Side-chain swaps in an antibody Fv against an anuran pyrin domain-containing protein

The target, a pyrin domain-containing protein from Anura, or possibly one domain of it: MGKTVQDVMVRALMNLGKTSFKSFKNKLNDWEFKEGYSQIPYRKLEEADEEDVAKFIINYYKESYGIEVTLGILEAIDERQAAENLRTALKTGKNQNILQEYSQL

The starting Fv: VH: QVQLVQSGAEVKKPGASVKVSCKASGYTFTNYYFSWVRQAPGQGLEWMGVIYIYGSARYAQKLQGRVTMTTDTSTSTAYMELRSLRSDDTAVYYCARTIHFAMDVWGQGTTVTVSS VL: DIQMTQSPSSLSASVGDRVTITCRASEDVYKILSWYQQKPGKAPKLLIYAANSLQTGVPSRFSGSGSGTDFTLTISSLQPEDFATYYCQQSFDPPTFGQGTKLEIK

Predicted starting complex, target first:
């Protein structure tokens, strides 16, 4: 079954513990975004769960930049294994989507 | 003014170790990572590894087991130690301040020559 | 590891020319790619990060484009000080540099 970038991201955030997820949201609020992108308002993040945060990241930053932001924050909060797991899941999800496309000839 | 100042040139024999220092100034040291990159004479750039803020490091596979990267926050200094030196380790070694997957400020480079 | 292949390996161009250098990744690196300039005897200098974002202090004649596996650095009007070697680097996993492109000014 193919997975979206948003699906993969939700799972990555849910695998963080409560303390690390809070750190993730705080770092996201402090993040220096490249020109042309806005910060997610803190009041949206304050009560957001993992599914909400992933949706905000994709909506504000799109898939490619959203992945960069997510990986960067995971490394910045010392969740290096979570960043590696996200990279692996992204590669796996892409392969499954490619195989699904071929099977629908 | 953001600066990275590296230790001086080194001449070593095969089998020895070298430890290069990189002193940072002009910014908050703990907000950035440090990458190390080397360049053999006449060759391109080779990524060696990165030291993250809280002491974990990630190394290029070919150097795994021979390299150690550390920081000392009290002196705002990053270190790279390469052990069991070989002649093909002769290179200029750069430290670079890293944020958001980019190396935005570089040290001046440290020439390490490994010769018998 | 993700292989980065630059084209061309070297080129000569005249002042005022538009120059393009390409970089191809062996697998998807999204937009996690940077471009560096290195002059002889000097440390590299960051030009472009996140595929298309211009680093502070870099002249606007430099631009980057691309996503996924194919990336381009463009110099819109070549200047004499642009003689250098240019490197791309992906930082998706694990970071790797292209082999470099030497740009000579005619």
């Amino acid at each position: 079954m193919g997975k979206t970038v948003q699906d993969v991201m939700v799972r990555a955030l849910m695998n963080l513990g409560k303390t690390s997820f809070k750190s993730f949201k705080n770092k996201l609020n402090d993040w220096e975004f490249k020109e042309g992108y806005s910060q997610i308002p803190y009041r949206k993040l304050e009560e957001a769960d993992e599914e909400d945060v992933a949706k905000f990241i994709i909506n504000y930053y799109k898939e490619s930049y959203g992945i960069e932001v997510t990986l960067g924050i995971l490394e910045a909060i010392d969740e290096r294994q979570a960043a590696e797991n996200l990279r692996t899941a992204l590669k796996t999800g892409k392969n499954q989507n490619i195989l699904q496309e071929y099977s629908q000839l | 003014q953001v600066q990275l100042v590296q230790s001086g040139a080194e001449v070593k024999k095969p089998g020895a170790s070298v430890k290069v220092s990189c002193k940072a100034s002009g910014y908050t040291f703990t907000n950035y990572y440090f990458s190390w990159v080397r360049q053999a004479p006449g060759q391109g750039l080779e990524w060696m590894g990165v030291i993250y803020i809280y002491g974990s490091a990630r190394y290029a596979q070919k150097l795994q087991g021979r390299v150690t990267m550390t920081t000392d926050t009290s002196t705002s200094t990053a270190y790279m130690e390469l052990r069991s030196l070989r002649s093909d380790d002769t290179a200029v070694y750069y430290c670079a301040r890293t944020i958001h997957f980019a190396m935005d400020v570089w040290g001046q480079g440290t020439t390490v020559t490994v010769s018998s | 590891d993700i292989q980065m292949t630059q084209s061309p390996s070297s080129l000569s161009a005249s002042v005022g020319d538009r120059v393009t250098i390409t970089c191809r990744a062996s697998e998807d690196v999204y937009k996690i790619l940077s471009w560096y300039q290195q002059k002889p005897g000097k440390a590299p200098k960051l030009l472009i990060y996140a595929a298309n974002s211009l680093q502070t202090g870099v002249p606007s004649r430099f631009s980057g484009s691309g996503s996924g596996t194919d990336f381009t650095l463009t110099i819109s009007s070549l200047q004499p000080e642009d003689f250098a070697t240019y490197y791309c680097q992906q930082s998706f996993d694990p970071p790797t540099f292209g082999q470099g492109t030497k740009l000579e000014i005619k």

The site is mostly helical, spanning S64 to K94, with loop residues W31, E32, K34 and D78 also taking part. Target residues have no prefix, while H: and L: mark the binder's heavy and light chains, each numbered sequentially. All structures and binding outcomes here are predictions from a modelled interface, not measurements. Each candidate is made from the best design so far.

The first candidate carries H:I53A in CDR-H2, where the isoleucine makes no consistent target contact. With this swap, the binder is expected to bind much less tightly. Alanine makes none either, but other contacts shift: H:Y54 leaves D78 and L:A50 loses a backbone hydrogen bond with K34, while H:Y33 gains packing on A76 and H:H100 bonds to the E32 backbone. Isoleucine may help shape the loop.

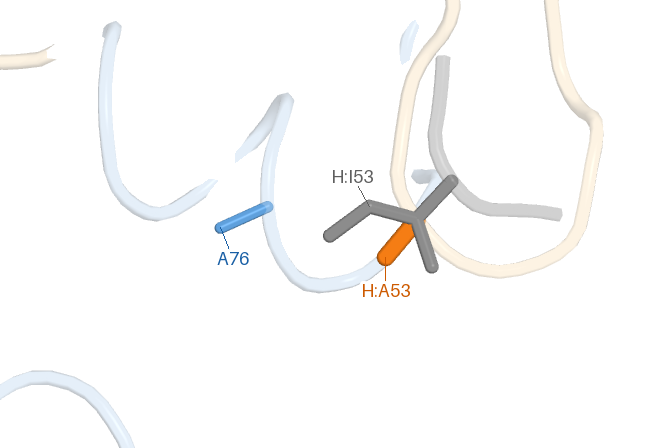
H:I53A is shown near A76, with the old side chain gray, the new one orange and the target blue. The close-ups each come from a single predicted structure, whose polar contacts are dashed; the description keeps to bonds found in a majority of the models.

H:Y33V replaces a CDR-H1 tyrosine that rests on E75 and hydrogen-bonds to the backbone of E75 and A76. The swap likely makes for a much looser binder. The Fv can no longer be placed reliably on the target, perhaps because valine is too short to reach this helix.

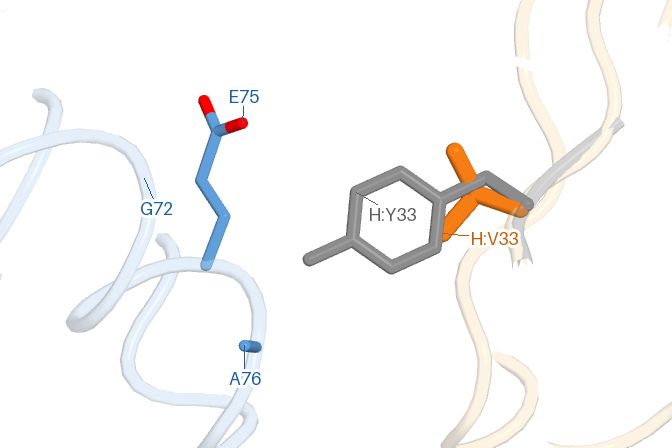
H:Y33V is overlaid on the earlier pose beside G72, E75 and A76.

L:A50R changes a CDR-L2 alanine that meets K34 through packing and a backbone hydrogen bond. The modelled interface is likely worse than that of the best design so far. Arginine lies against K34, Y65 and E68 and forms a salt bridge with E68, but the backbone bond disappears, as does the contact of H:Y54 with D78. Accommodating the long side chain may displace the Fv.

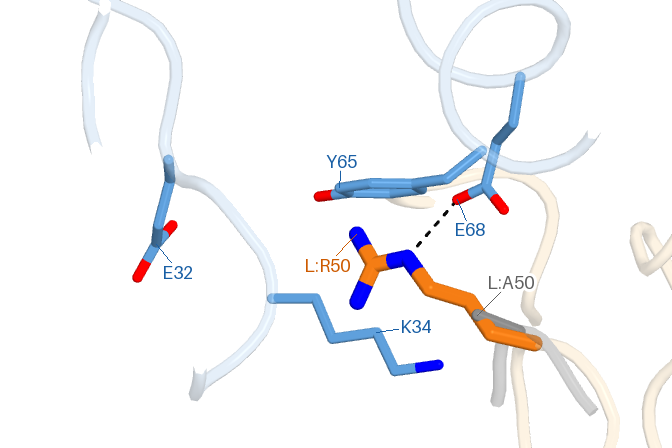
L:A50R is shown with E32, K34, Y65 and E68.

In the same loop, L:S53D replaces a serine that only grazes K34. With aspartate, binding is expected to be much weaker. No dependable binding arrangement emerges, although an acid near a lysine might seem favorable. The contacts do not explain this result.

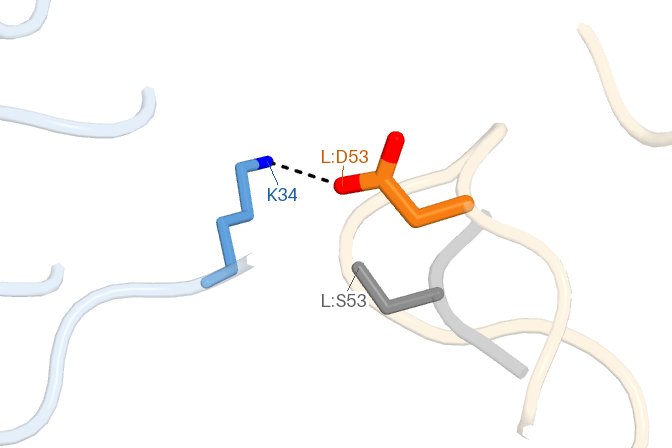
L:S53D is shown beside K34.

The next candidate pairs H:Y33H, at the tyrosine bonded to the E75 and A76 backbone, with H:T98V, at a CDR-H3 threonine without lasting target contact. Together they likely make a tighter binder, and both are carried forward. Histidine only brushes E75 and A76, and valine stays out of contact, so the gain has no obvious source at the interface. A better fit of the smaller ring or firmer loop packing is possible, but neither swap can be credited alone.

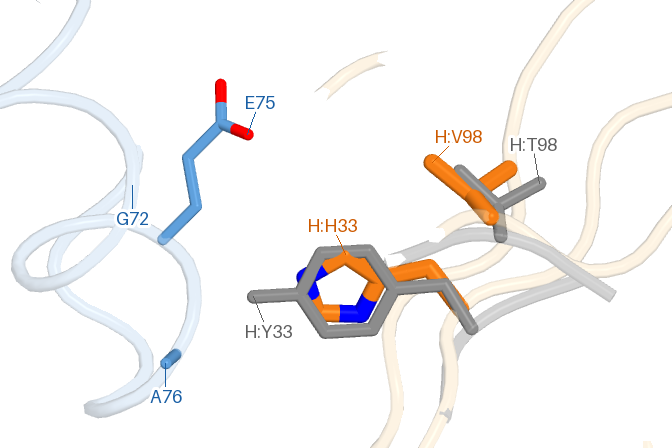
H:Y33H and H:T98V are shown with G72, E75 and A76.

L:I32V and L:N52Y together alter a CDR-L1 isoleucine lying against E68 and a CDR-L2 asparagine that now just reaches K34. The predicted interface is much worse than that of the best design so far. The placement of the Fv becomes uncertain. Lost packing at E68, crowding near K34, or both could be responsible.

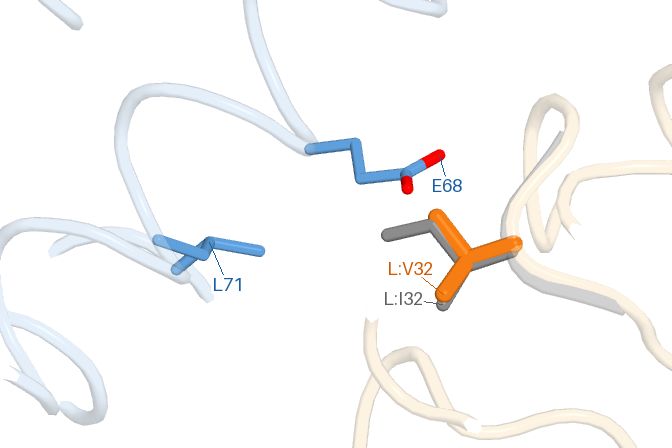
L:I32V is overlaid on the earlier pose beside E68 and L71.

L:D93T removes a CDR-L3 aspartate that forms salt bridges with R87 and K91 but sits near the like-charged E84. With threonine, the binder is expected to bind less tightly. The new side chain only skims R87 and K91, suggesting that the salt bridges outweigh any repulsion from E84.

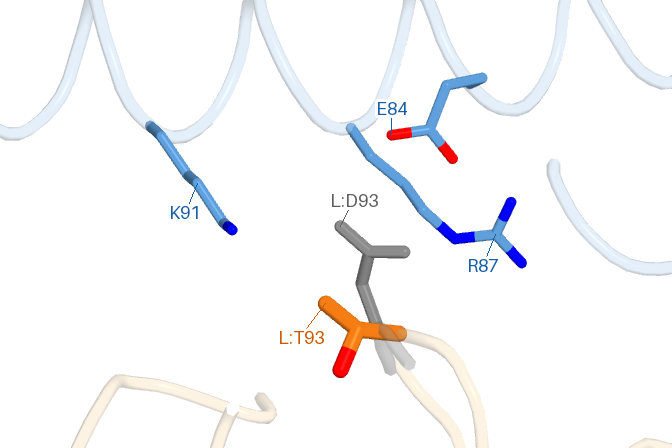
L:D93T is shown with E84, R87 and K91.

H:I53F puts a ring in place of the CDR-H2 isoleucine, which now lightly touches A76. This likely makes the binder looser. Phenylalanine finds no stable target contact, though H:Y54 gains packing on E75 and H:H100 bonds to the E32 backbone. Since both smaller and larger replacements fare worse, isoleucine's size and branching may suit this loop.

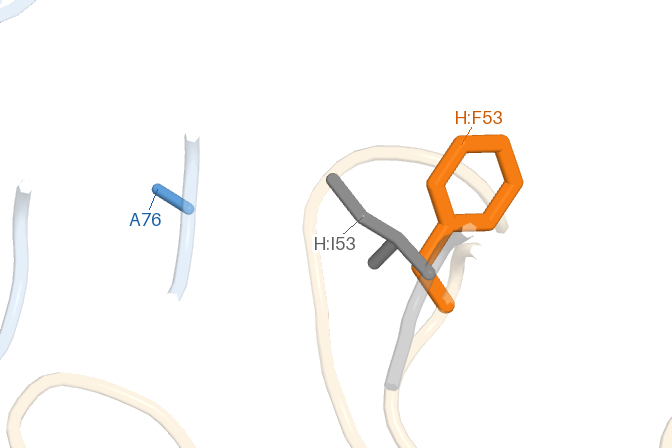
H:I53F is shown near A76.

H:F101G removes the CDR-H3 ring seated against E68, L71, G72 and E75. The computed interface is likely much worse, and the model finds no convincing complex. The ring probably fills the space over the small G72, whereas glycine would leave it empty and make the loop more flexible.

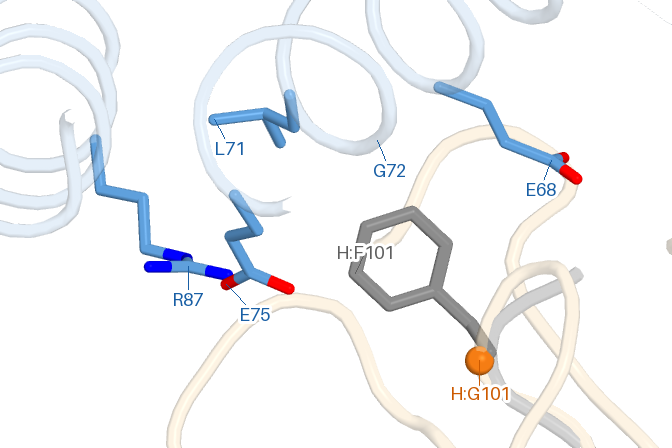
H:F101G is overlaid on the earlier pose with E68, L71, G72, E75 and R87.

Also in CDR-H3, H:I99K replaces an isoleucine with no persistent target contact. With lysine, the binder is expected to bind more tightly, and the swap is kept. H:K99 forms a salt bridge with E32, so its length and positive charge appear to turn an unused position into a useful one.

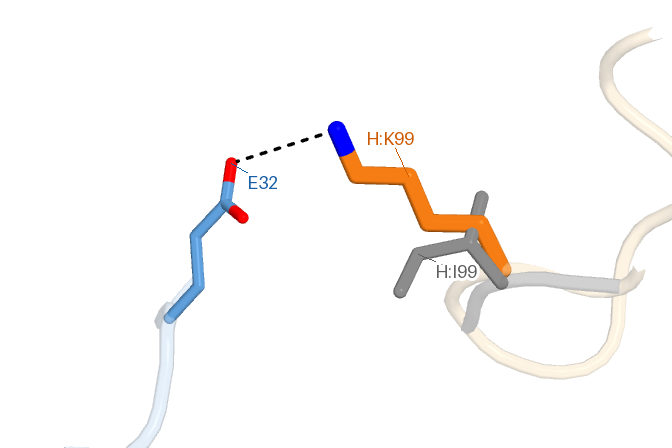
H:I99K is shown beside E32.

H:Y52S changes a CDR-H2 tyrosine that lies against E75 and R80 and at this stage hydrogen-bonds to E75. The result is likely a looser binder. Serine makes only glancing contact with D78. A new hydrogen bond from H:S56 to R80 apparently cannot make up for the missing tyrosine.

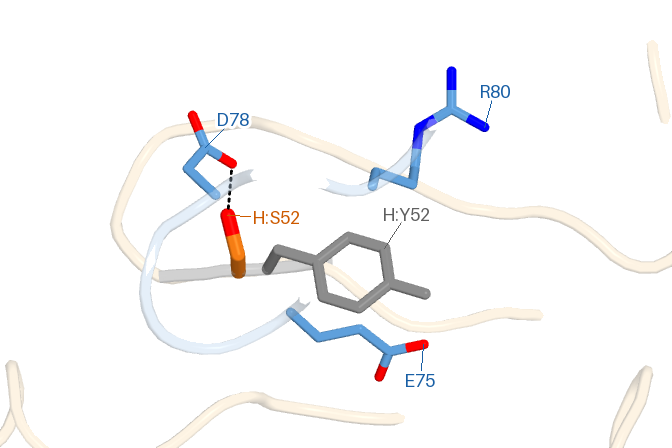
H:Y52S is shown with E75, D78 and R80.

H:H33K replaces the histidine that brushes E75 and A76. The modelled interface is likely much worse than that of the best design so far. Lysine forms a salt bridge with E75 and H:S56 bonds to R80, but H:H100 loses its packing on E32. Taken with the valine result, this suggests that a ring matters more here than a complementary charge.

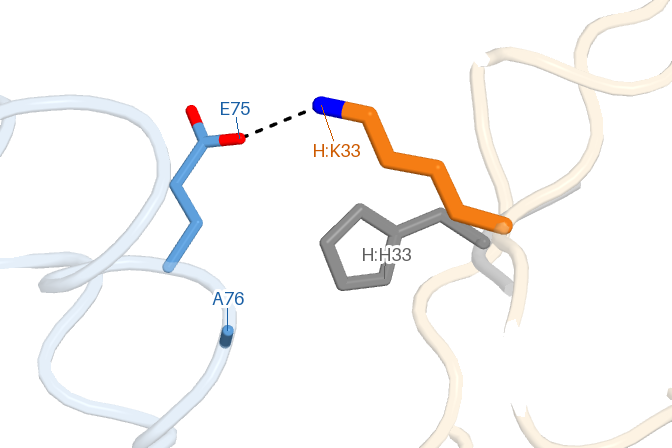
H:H33K is shown with E75 and A76.

L:Y30R exchanges the CDR-L1 tyrosine resting on S64 and I67. With arginine, the binder is expected to bind far less tightly. The complex has no well-defined arrangement, possibly because a flexible, charged side chain covers the nonpolar I67 poorly.

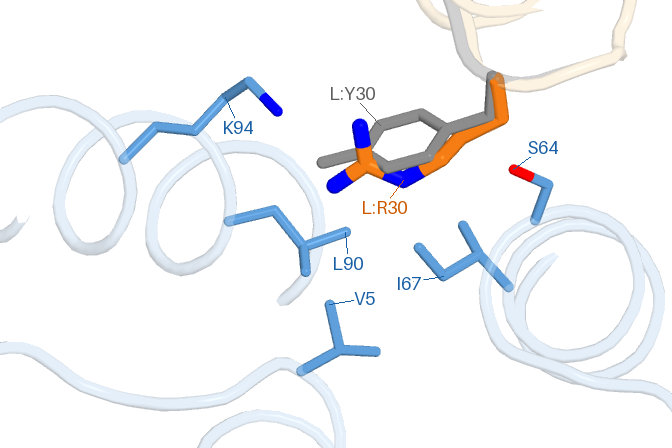
L:Y30R is overlaid on the earlier pose with V5, S64, I67, L90 and K94.

Next door, L:K31I replaces a lysine that leans on S64. This likely makes a much tighter binder, and the candidate becomes the best design so far. Isoleucine contacts both S64 and Y65, while H:I53 settles against A76. A branched, nonpolar side chain probably suits the Y65 ring better than a charged one does.

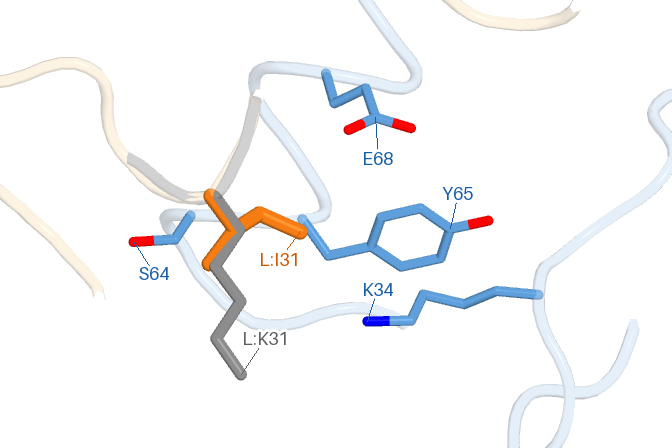
L:K31I is shown with K34, S64, Y65 and E68.

H:Y52K changes the tyrosine packed against E75 and R80. The predicted interface is much worse. Lysine hydrogen-bonds to the backbone of E75 and A76 and lies against A76 and D78, but H:I53 loses A76, and H:Y54 loses I77 and D78. As with serine, new polar contacts seem a poor substitute for the ring.

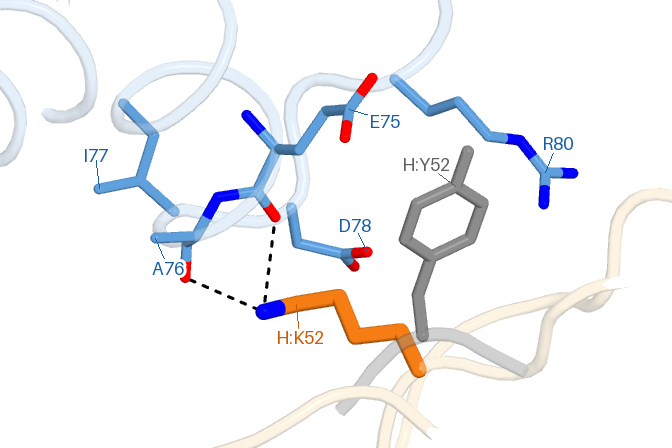
H:Y52K is shown with E75, A76, I77, D78 and R80.

Another candidate combines H:R58S, at a CDR-H2 arginine paired with E84 and close to the like-charged R87, with L:Y30D, at the tyrosine on S64 and I67. With both swaps, binding is expected to be much weaker. No reliable bound structure is found. Losing the tyrosine may contribute, as L:Y30R suggests, but its effect cannot be separated from that of removing the salt bridge.

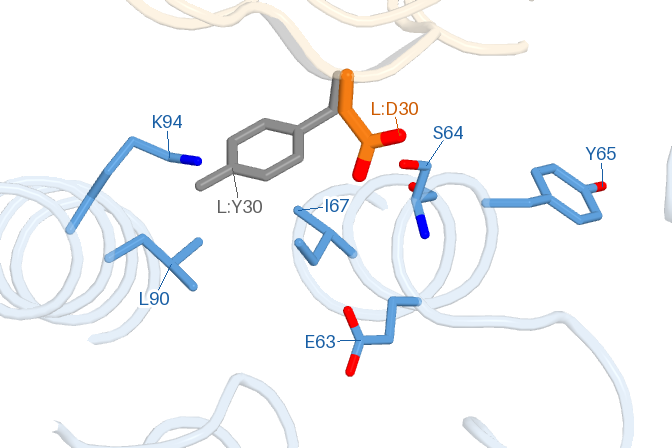
L:Y30D is overlaid on the earlier pose with E63, S64, Y65, I67, L90 and K94.

L:F92H alters a CDR-L3 phenylalanine nestled among L71, R87, L90 and K91, with a backbone hydrogen bond to R87. The swap likely makes the binder far looser. The position of the Fv is left unresolved, plausibly because the smaller, polar ring is ill suited to a patch built from leucines and the hydrocarbon stems of basic residues.

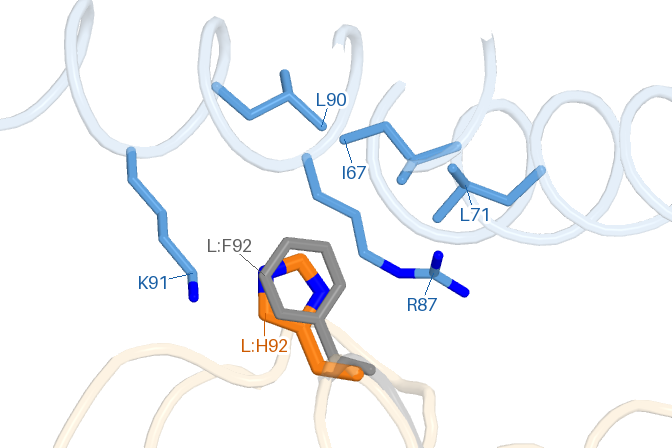
L:F92H is overlaid on the earlier pose with I67, L71, R87, L90 and K91.

The best design overall carries H:Y33H, H:T98V, H:I99K and L:K31I. Its interface is modelled with confidence, and it is predicted to bind much more tightly than the starting Fv.

Its sequence: VH: QVQLVQSGAEVKKPGASVKVSCKASGYTFTNYHFSWVRQAPGQGLEWMGVIYIYGSARYAQKLQGRVTMTTDTSTSTAYMELRSLRSDDTAVYYCARVKHFAMDVWGQGTTVTVSS VL: DIQMTQSPSSLSASVGDRVTITCRASEDVYIILSWYQQKPGKAPKLLIYAANSLQTGVPSRFSGSGSGTDFTLTISSLQPEDFATYYCQQSFDPPTFGQGTKLEIK

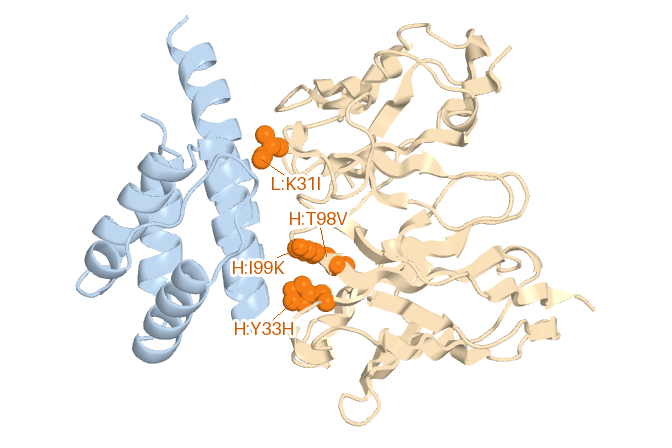
The whole final complex is shown with the target pale blue, the binder pale orange and the changed side chains as orange spheres.

Against this target, the predictions favor aromatic rings on the helical surface: H:F101 over L71 and G72, L:F92 by L71 and L90, L:Y30 on I67, and H:Y52 against E75 and R80. They also favor a ring at H:33, with histidine supported only alongside H:V98, and isoleucines at L:31 beside Y65 and at H:53 beside A76. Around this packing, the preferred charges are a lysine at H:99 for E32 and an aspartate at L:93 for K91 and nearby R87. The salt bridges from H:R58 to E84 and from L:D28 to K94 persist, though neither is tested alone.

The predictions disfavor trading the interface rings for small or charged side chains, making L:92 polar, and placing arginine at L:50 or aspartate at L:53. A new salt bridge appears to help when it uses an idle position and leaves existing contacts intact.